A glutamate on a surface helix was the most distinctive residue of the site on this target, an acetyltransferase of the GNAT family. The starting nanobody (VHH) surrounded it with arginines and aromatic rings.

Target sequence: MAEFEVTGSPAADDLTTIGDALSAFNLDDVGPSERRPLAVLIRDTDGNVTGGLSGYTAWGWLFTQLLYIPDKERGKGLAGKILSLAEEEAAARGCRGAWIDTFNPQALRAYQRQGYELFGELPEFPKGRTRTFLRKRLD

Starting nanobody: DVQLQASGGGSVQAGGSLRLSCVASQNLDDFHFTGWYRQVPGSQRERVALILDSYKLYAGSVEGRFTISRDNAKNSIYLQMNNLKPEDSAVYYCRAQLARGYWGQGTQVTVSS

Backbone model:
């Protein structure tokens, strides 16, 4: 007999149990994800990271989770260069595509210039903005 | 449209050297990166080296033996290949990357043992 609990403060071990069970199911269902981190780092002259791109590859797709260009590096085409480097690494890993989401209109335009195509939207996410989802084939 | 002209291939004995050149139809600073790739028949094209400003990346199999460089004044990218091995035999392609990639015509490198 199943019992239920709704909580906003779950224990870390309980979340790990859910994650491990899903991972085991997915491994049996579709094979290993081959999940690997991917980052393109911007460093200043002291070697400190000031921005860049981070995400991961899994099941043949690159997901860009974070992309930040420092204010003093903006306007130099750096977003396109960073995206191209990340896409090249993903392709070298054998990835077939890449996807990203944003609610920033300027980021949307930058991704479209990089060859990403819109495939979905969620309105009011956040309020006053539409979150867009974009994809690009790498193969 | 971007056009790339590769040259410098040829036949050489193992341990020898070759220098590949690729001339682009426009300034190299327009591109996100440029690089060299190679392909043997029946295999997928593989990355050999790429360059973006001072940043360089090499395939592990060629690191220490190959050097990528560029000359903006001549719109040219180079690949200096030293200590060549038979397994380096392939058609070599230069690439210029924007939102999409542009490829030169290949130049054959053949290394005999």
């Amino acid at each position: 007999m199943a019992e239920f609990e709704v909580t906003g403060s779950p224990a870390a071990d309980d979340l790990t149990t859910i994650g491990d069970a899903l991972s085991a199911f997915n491994l049996d269902d579709v094979g290993p994800s081959e999940r690997r981190p991917l980052a393109v780092l911007i460093r200043d002259t002291d070697g400190n990271v000031t921005g860049g791109l981070s995400g991961y590859t899994a099941w043949g797709w690159l997901f860009t989770q974070l992309l930040y260009i420092p204010d003093k590096e903006r306007g130099k085409g750096l977003a396109g260069k960073i995206l191209s480097l990340a896409e090249e690494e993903a392709a070298a890993r054998g990835c077939r595509g890449a996807w990203i989401d944003t609610f920033n209109p300027q980021a949307l335009r930058a991704y479209q210039r990089q060859g990403y195509e819109l495939f979905g939207e969620l309105p009011e996410f956040p309020k006053g903005r539409t979150r867009t989802f974009l994809r690009k084939r790498l193969d | 449209d971007v056009q790339l002209q590769a040259s410098g291939g040829g036949s050489v004995q193992a341990g020898g050297s070759l220098r590949l050149s690729c001339v682009a139809s426009q300034n190299l600073d327009d591109f996100h990166f440029t690089g060299w790739y190679r392909q043997v028949p029946g295999s997928q094209r593989e990355r050999v080296a790429l360059i973006l400003d001072s940043y360089k990346l090499y395939a592990g199999s060629v690191e220490g033996r190959f050097t990528i460089s560029r000359d903006n004044a001549k719109n040219s990218i180079y690949l200096q290949m030293n200590n060549l091995k038979p397994e380096d035999s392939a058609v070599y392609y230069c690439r210029a990357q924007l939102a999409r990639g542009y490829w030169g015509q290949g130049t054959q490198v053949t290394v005999s043992s």

All structures and outcomes here came from computational predictions evaluated at the interface, not from measurements. Numbering is sequential along each chain and follows no antibody scheme.

That glutamate, E88, formed salt bridges with the binder's R47 and R95, hydrogen-bonded to its Y37 and lay against its F33. The same target helix presented G80, K81, S84, L85 and E89, while the binder's CDR3 reached across to target Q114 and K136. Each mutant was compared with the template, the best design up to that point.

## Mutant 1: D29E

The binder's D29, in CDR1, had no lasting contact with the target. Lengthening it to glutamate was predicted to be neutral, and the template stayed unchanged. E29 also found no partner, so the same charge probably just remained outside the interface.

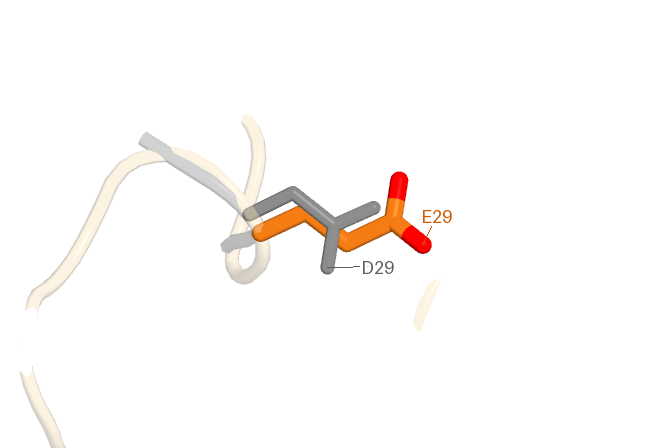
D29E, with the old side chain in gray and the new one in orange; target residues, blue in close-ups, are too distant to be drawn here. These views use one predicted model apiece and draw its polar contacts as dashes; the text follows the consensus of the predictions, so the two can differ.

## Mutant 2: Y55F

Y55, in the binder's CDR2, only grazed target L85. With its hydroxyl removed, the mutant ranked better and became the template. F55 made similarly faint contact, so the contacts did not explain the gain, although a less polar ring may suit a neighboring leucine.

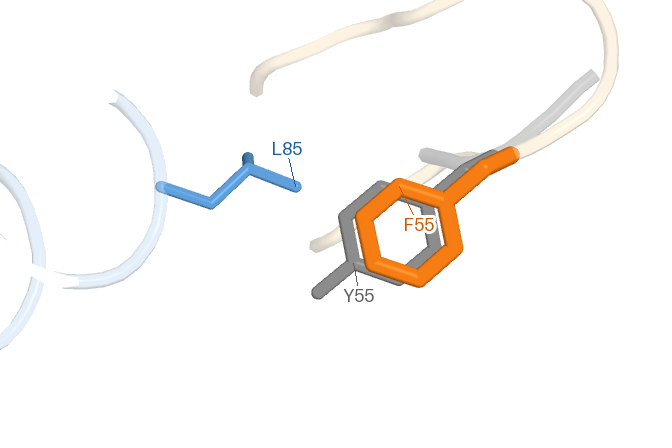
Y55F beside target L85.

## Mutant 3: H32N and A99P

The binder's H32, in CDR1, rested against target G80, K81 and S84, hydrogen-bonding to S84 and the G80 backbone. A99, in CDR3, touched target Q114 and made a backbone hydrogen bond to K136. The double mutant ranked far worse.

N32 kept the hydrogen bonds but no longer packed against G80, and P99 added contact with target R113. Next door, binder L98 lost its backbone hydrogen bond to target S84. Proline may have distorted the loop, but this pair alone could not assign the blame.

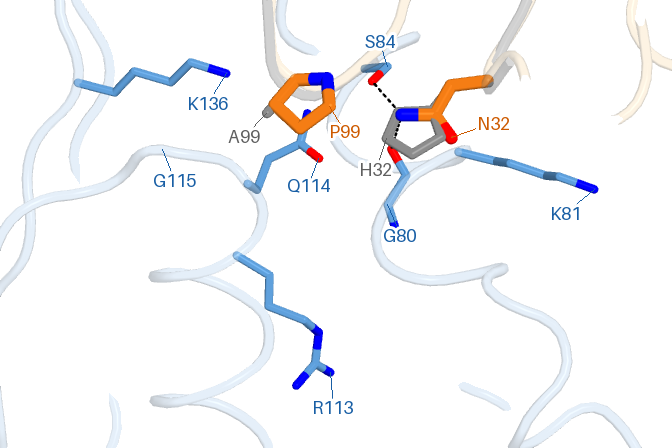
H32N and A99P with target G80, K81, S84, R113, Q114 and K136.

## Mutant 4: A99L

Leucine replaced the binder's small alanine beside target Q114 and K136. Predicted affinity decreased sharply. L99 still touched Q114, and binder F55 settled against target L85, but the backbone hydrogen bonds from position 99 to K136 and from binder L98 to target S84 disappeared. The larger side chain probably pushed the CDR3 backbone away from its partners.

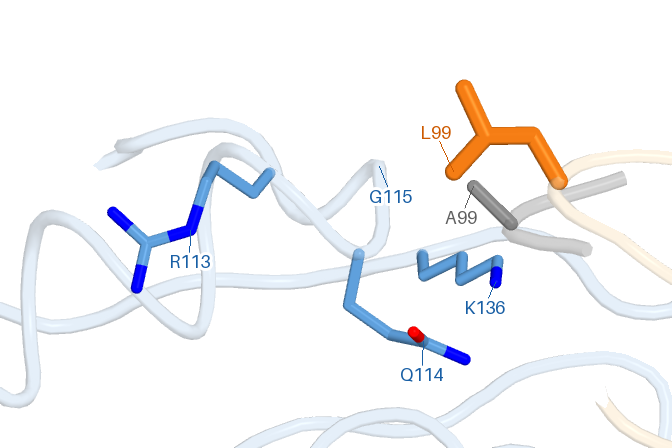
A99L among target R113, Q114, G115 and K136.

## Mutant 5: F33T and Q97H

The binder's F33, in CDR1, lay across target S84, L85 and E88, whereas Q97, in CDR3, merely brushed S84. Together the mutations were predicted to be strongly deleterious.

H97 hydrogen-bonded to target E87, E88 and K136, and gains elsewhere included a salt bridge from binder D53 to target K81. However, T33 did not reach L85, and E88 lost its packing with binder Y37 and R47 and its salt bridge to the latter. The added polar contacts apparently could not compensate for a disturbed interface center.

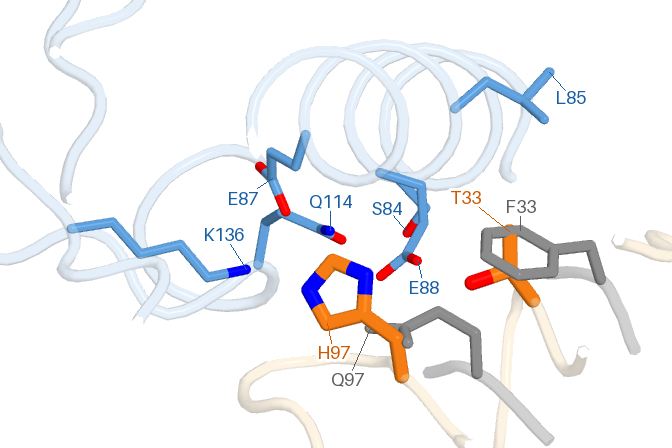
F33T and Q97H with target S84, L85, E87, E88, Q114 and K136.

## Mutant 6: L52F

In the template, L52 of CDR2 leaned on target K81. With phenylalanine there, the nanobody was predicted to bind much worse. It could not be placed reliably on the target, so its contacts were unknown. Leucine may fit along the hydrocarbon stem of lysine in a way that a broad, rigid ring cannot.

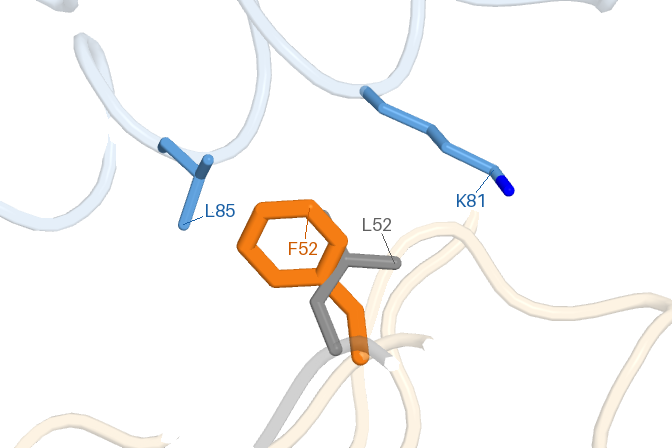
L52F near target K81 and L85.

## Mutant 7: F33H and L50K

The binder's F33 and its CDR2 residue L50 both covered target L85 and E88, with F33 also touching S84. This mutant ranked far worse than the template and had no dependable binding geometry. Lysine could in principle pair with E88, but making both positions polar plausibly stripped L85 of its hydrophobic cover.

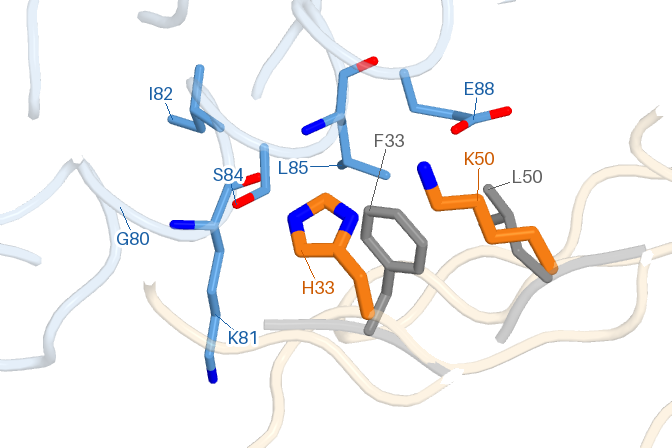
F33H and L50K laid onto the template's pose, with target K81, S84, L85 and E88 among the residues drawn.

## Mutant 8: F33N and R95K

Asparagine replaced the binder's ring over target S84, L85 and E88, and lysine replaced R95 of CDR3, which in this template only skimmed E88. A large decrease in predicted affinity followed. The arrangement of the complex was uncertain. Loss of the ring seemed the likelier cause, though the two effects were not separated.

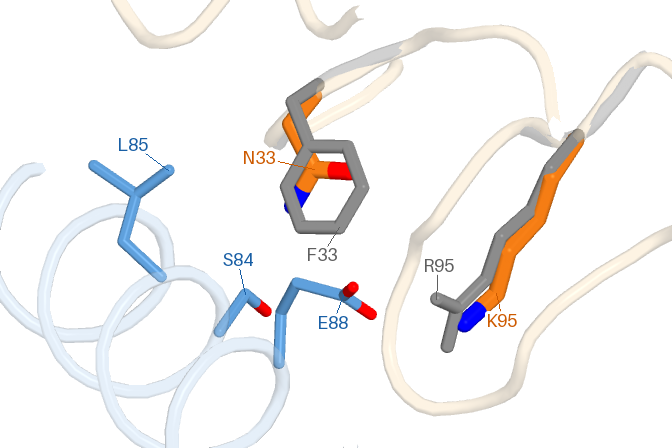
F33N and R95K superimposed on the template's pose, beside target S84, L85 and E88.

## Mutant 9: H32N

Here the binder's H32, which touched target G80, K81 and S84, was mutated alone. The result ranked worse. N32 preserved the same packing partners and hydrogen bonds, leaving no obvious explanation, although histidine's ring may fill the space more fully. The loss was smaller than in mutant 3, suggesting that A99P had added harm there.

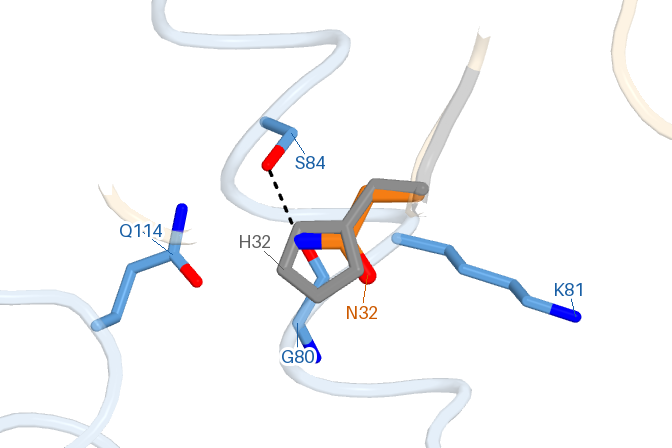
H32N with target G80, K81, S84 and Q114.

## Mutant 10: L52D

A negative charge took the place of the binder leucine that rested on target K81. The mutation was predicted to be highly deleterious.

D52 and its neighbor D53 formed salt bridges with K81, and binder S54 hydrogen-bonded to it. Meanwhile binder H32 lost its hold on target S84 and its hydrogen bond to G80, bonding to Q114 instead. The new pairs probably repaid neither this rearrangement nor the cost of removing water from charged groups.

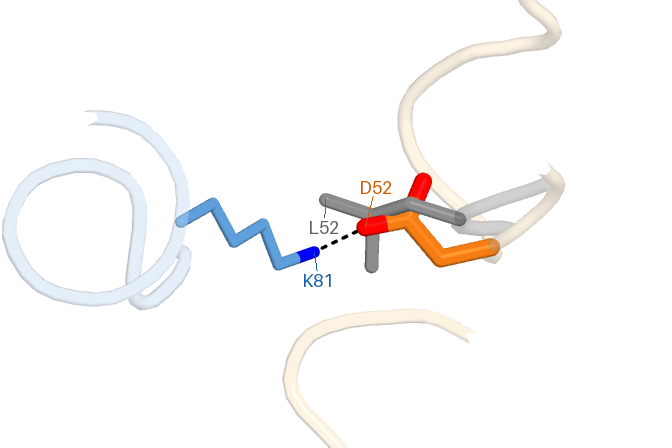
L52D and target K81, with the old binder laid onto the new pose.

## Mutant 11: L50F and L52F

Two binder leucines became phenylalanines: L50, which contacted target L85 and E88, and L52, which contacted K81. The mutant was predicted to bind far worse, and no trustworthy placement emerged. Crowding was a plausible cause, but since L52F alone had been very damaging, little could be learned about L50F.

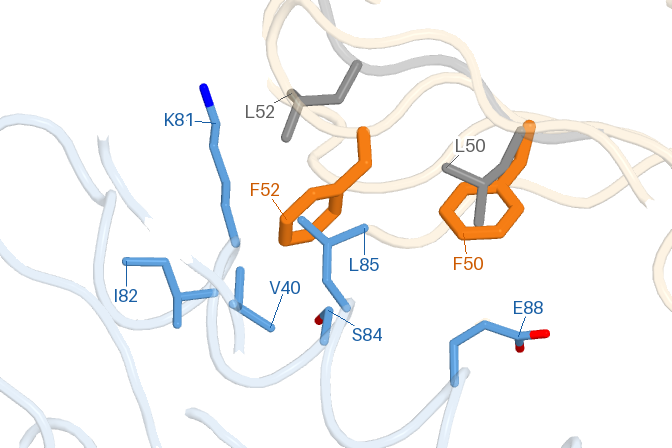
L50F and L52F laid onto the template's pose, with target V40, K81, I82, S84, L85 and E88.

## Mutant 12: R100S

The binder's R100, in CDR3, had no stable partner on the target. Predicted affinity increased with serine, and R100S joined Y55F in the template. S100 had no partner either, and binder R47 ceased to pack against target E88, so the contacts offered no explanation. Perhaps a small, uncharged residue eased the loop's conformation or reduced repulsion from target K136.

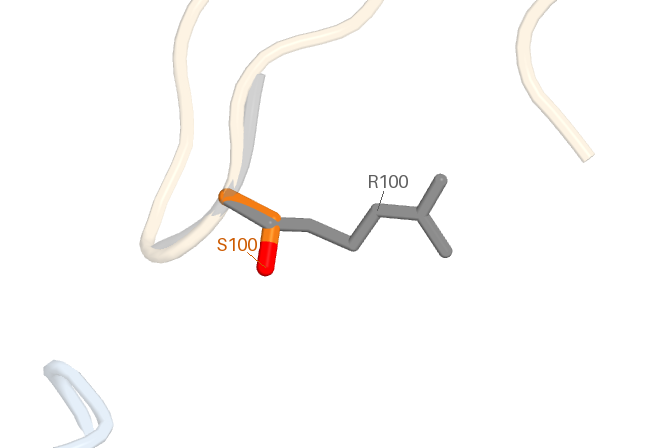
R100S, with no target residue near enough to be drawn.

## Mutant 13: F33V and A99S

Valine replaced binder F33 over target S84, L85 and E88, while serine replaced binder A99 beside target Q114 and K136. The combination ranked much worse, with no reliable model of the complex. Valine is hydrophobic but may be too short to span the ring's footprint; a contribution from A99S could not be excluded.

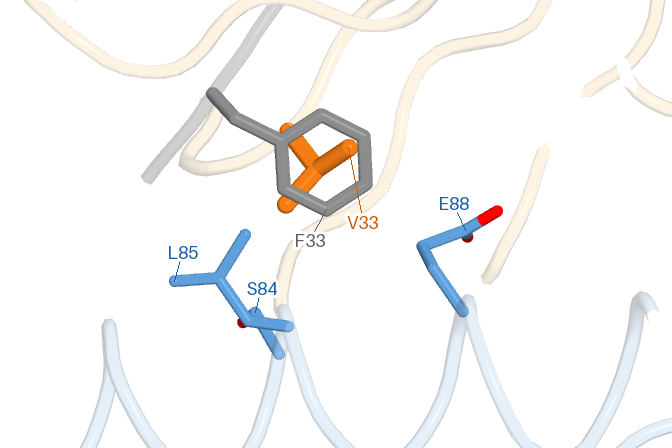
F33V with target S84, L85 and E88.

## Mutant 14: L57R and G101S

Neither L57, in the binder's CDR2, nor G101, in its CDR3, touched the target consistently. The pair of mutations was predicted to be beneficial, and both entered the template. R57 formed a salt bridge with target E89, while S101 still lacked a steady contact. Arginine's long reach to an acidic residue offered a likely reason, but neither mutation was tested alone.

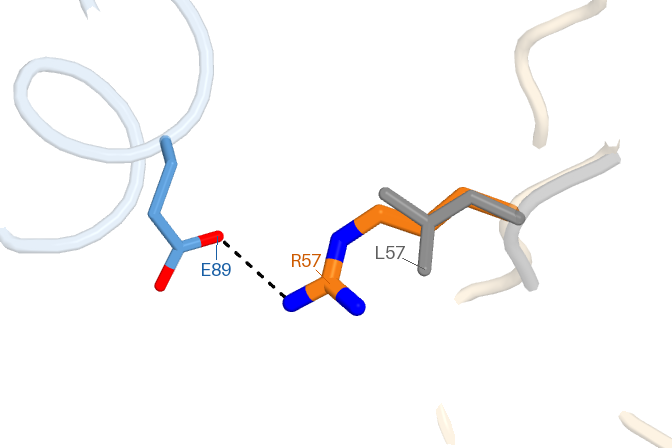
L57R and target E89.

## Mutant 15: L52E

Glutamate, longer than aspartate, replaced binder L52 against target K81. Predicted affinity decreased steeply, and the nanobody's position became uncertain. With both acids and phenylalanine disfavored, this spot seemed to call for leucine's shape and nonpolar surface despite the nearby positive charge.

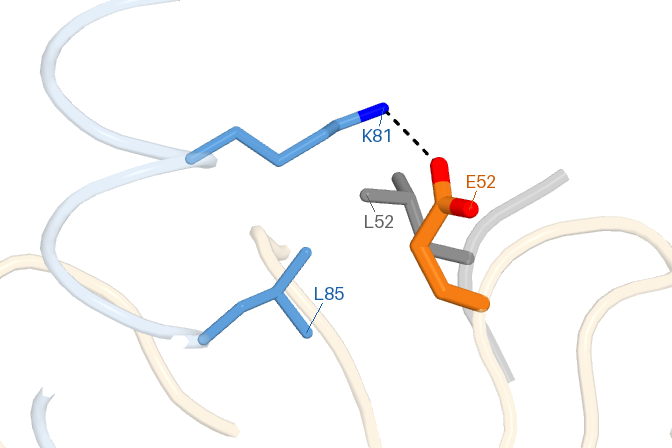
L52E next to target K81 and L85.

## What the predictions favored

The best design carried Y55F, L57R, R100S and G101S. It ranked far better than the start, and its interface was predicted with confidence.

Final nanobody: DVQLQASGGGSVQAGGSLRLSCVASQNLDDFHFTGWYRQVPGSQRERVALILDSFKRYAGSVEGRFTISRDNAKNSIYLQMNNLKPEDSAVYYCRAQLASSYWGQGTQVTVSS

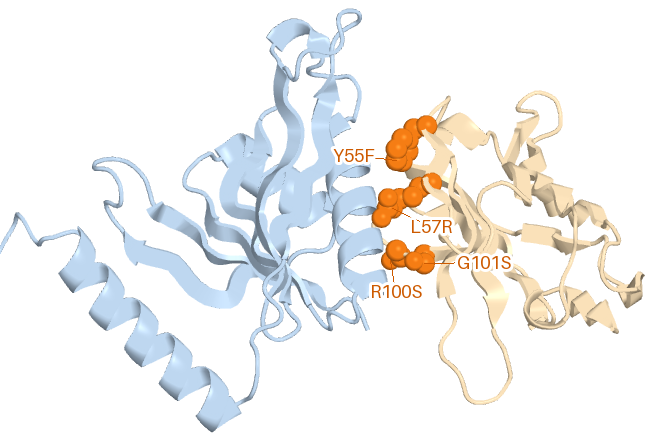
The final complex, with the target in pale blue, the binder in pale orange and side chains that differ from the start as orange spheres.

The predictions favored a binder that preserved its fit along the target helix: histidine at 32 against G80, K81 and S84, phenylalanine at 33 across S84, L85 and E88, and leucine at 52 on K81. Leucine at 50 was also retained, though it and F33 were only ever mutated alongside other positions. In CDR3, a small alanine at 99 suited the backbone hydrogen bonds to target S84 and K136.

Around this core, the target's acidic residues were matched by hydrogen-bond donors and positive charge, with binder Y37 and R47 at E88, and R47 and R57 at E89. The gains came from the margins: phenylalanine at 55 near target L85, serine at 100, and arginine at 57 together with serine at 101.

The predictions argued against asparagine at 32, smaller or polar residues at 33, acids or phenylalanine at 52, and bulk or probably proline at 99. New hydrogen bonds and salt bridges were not rewarded when they came at the expense of the central contacts.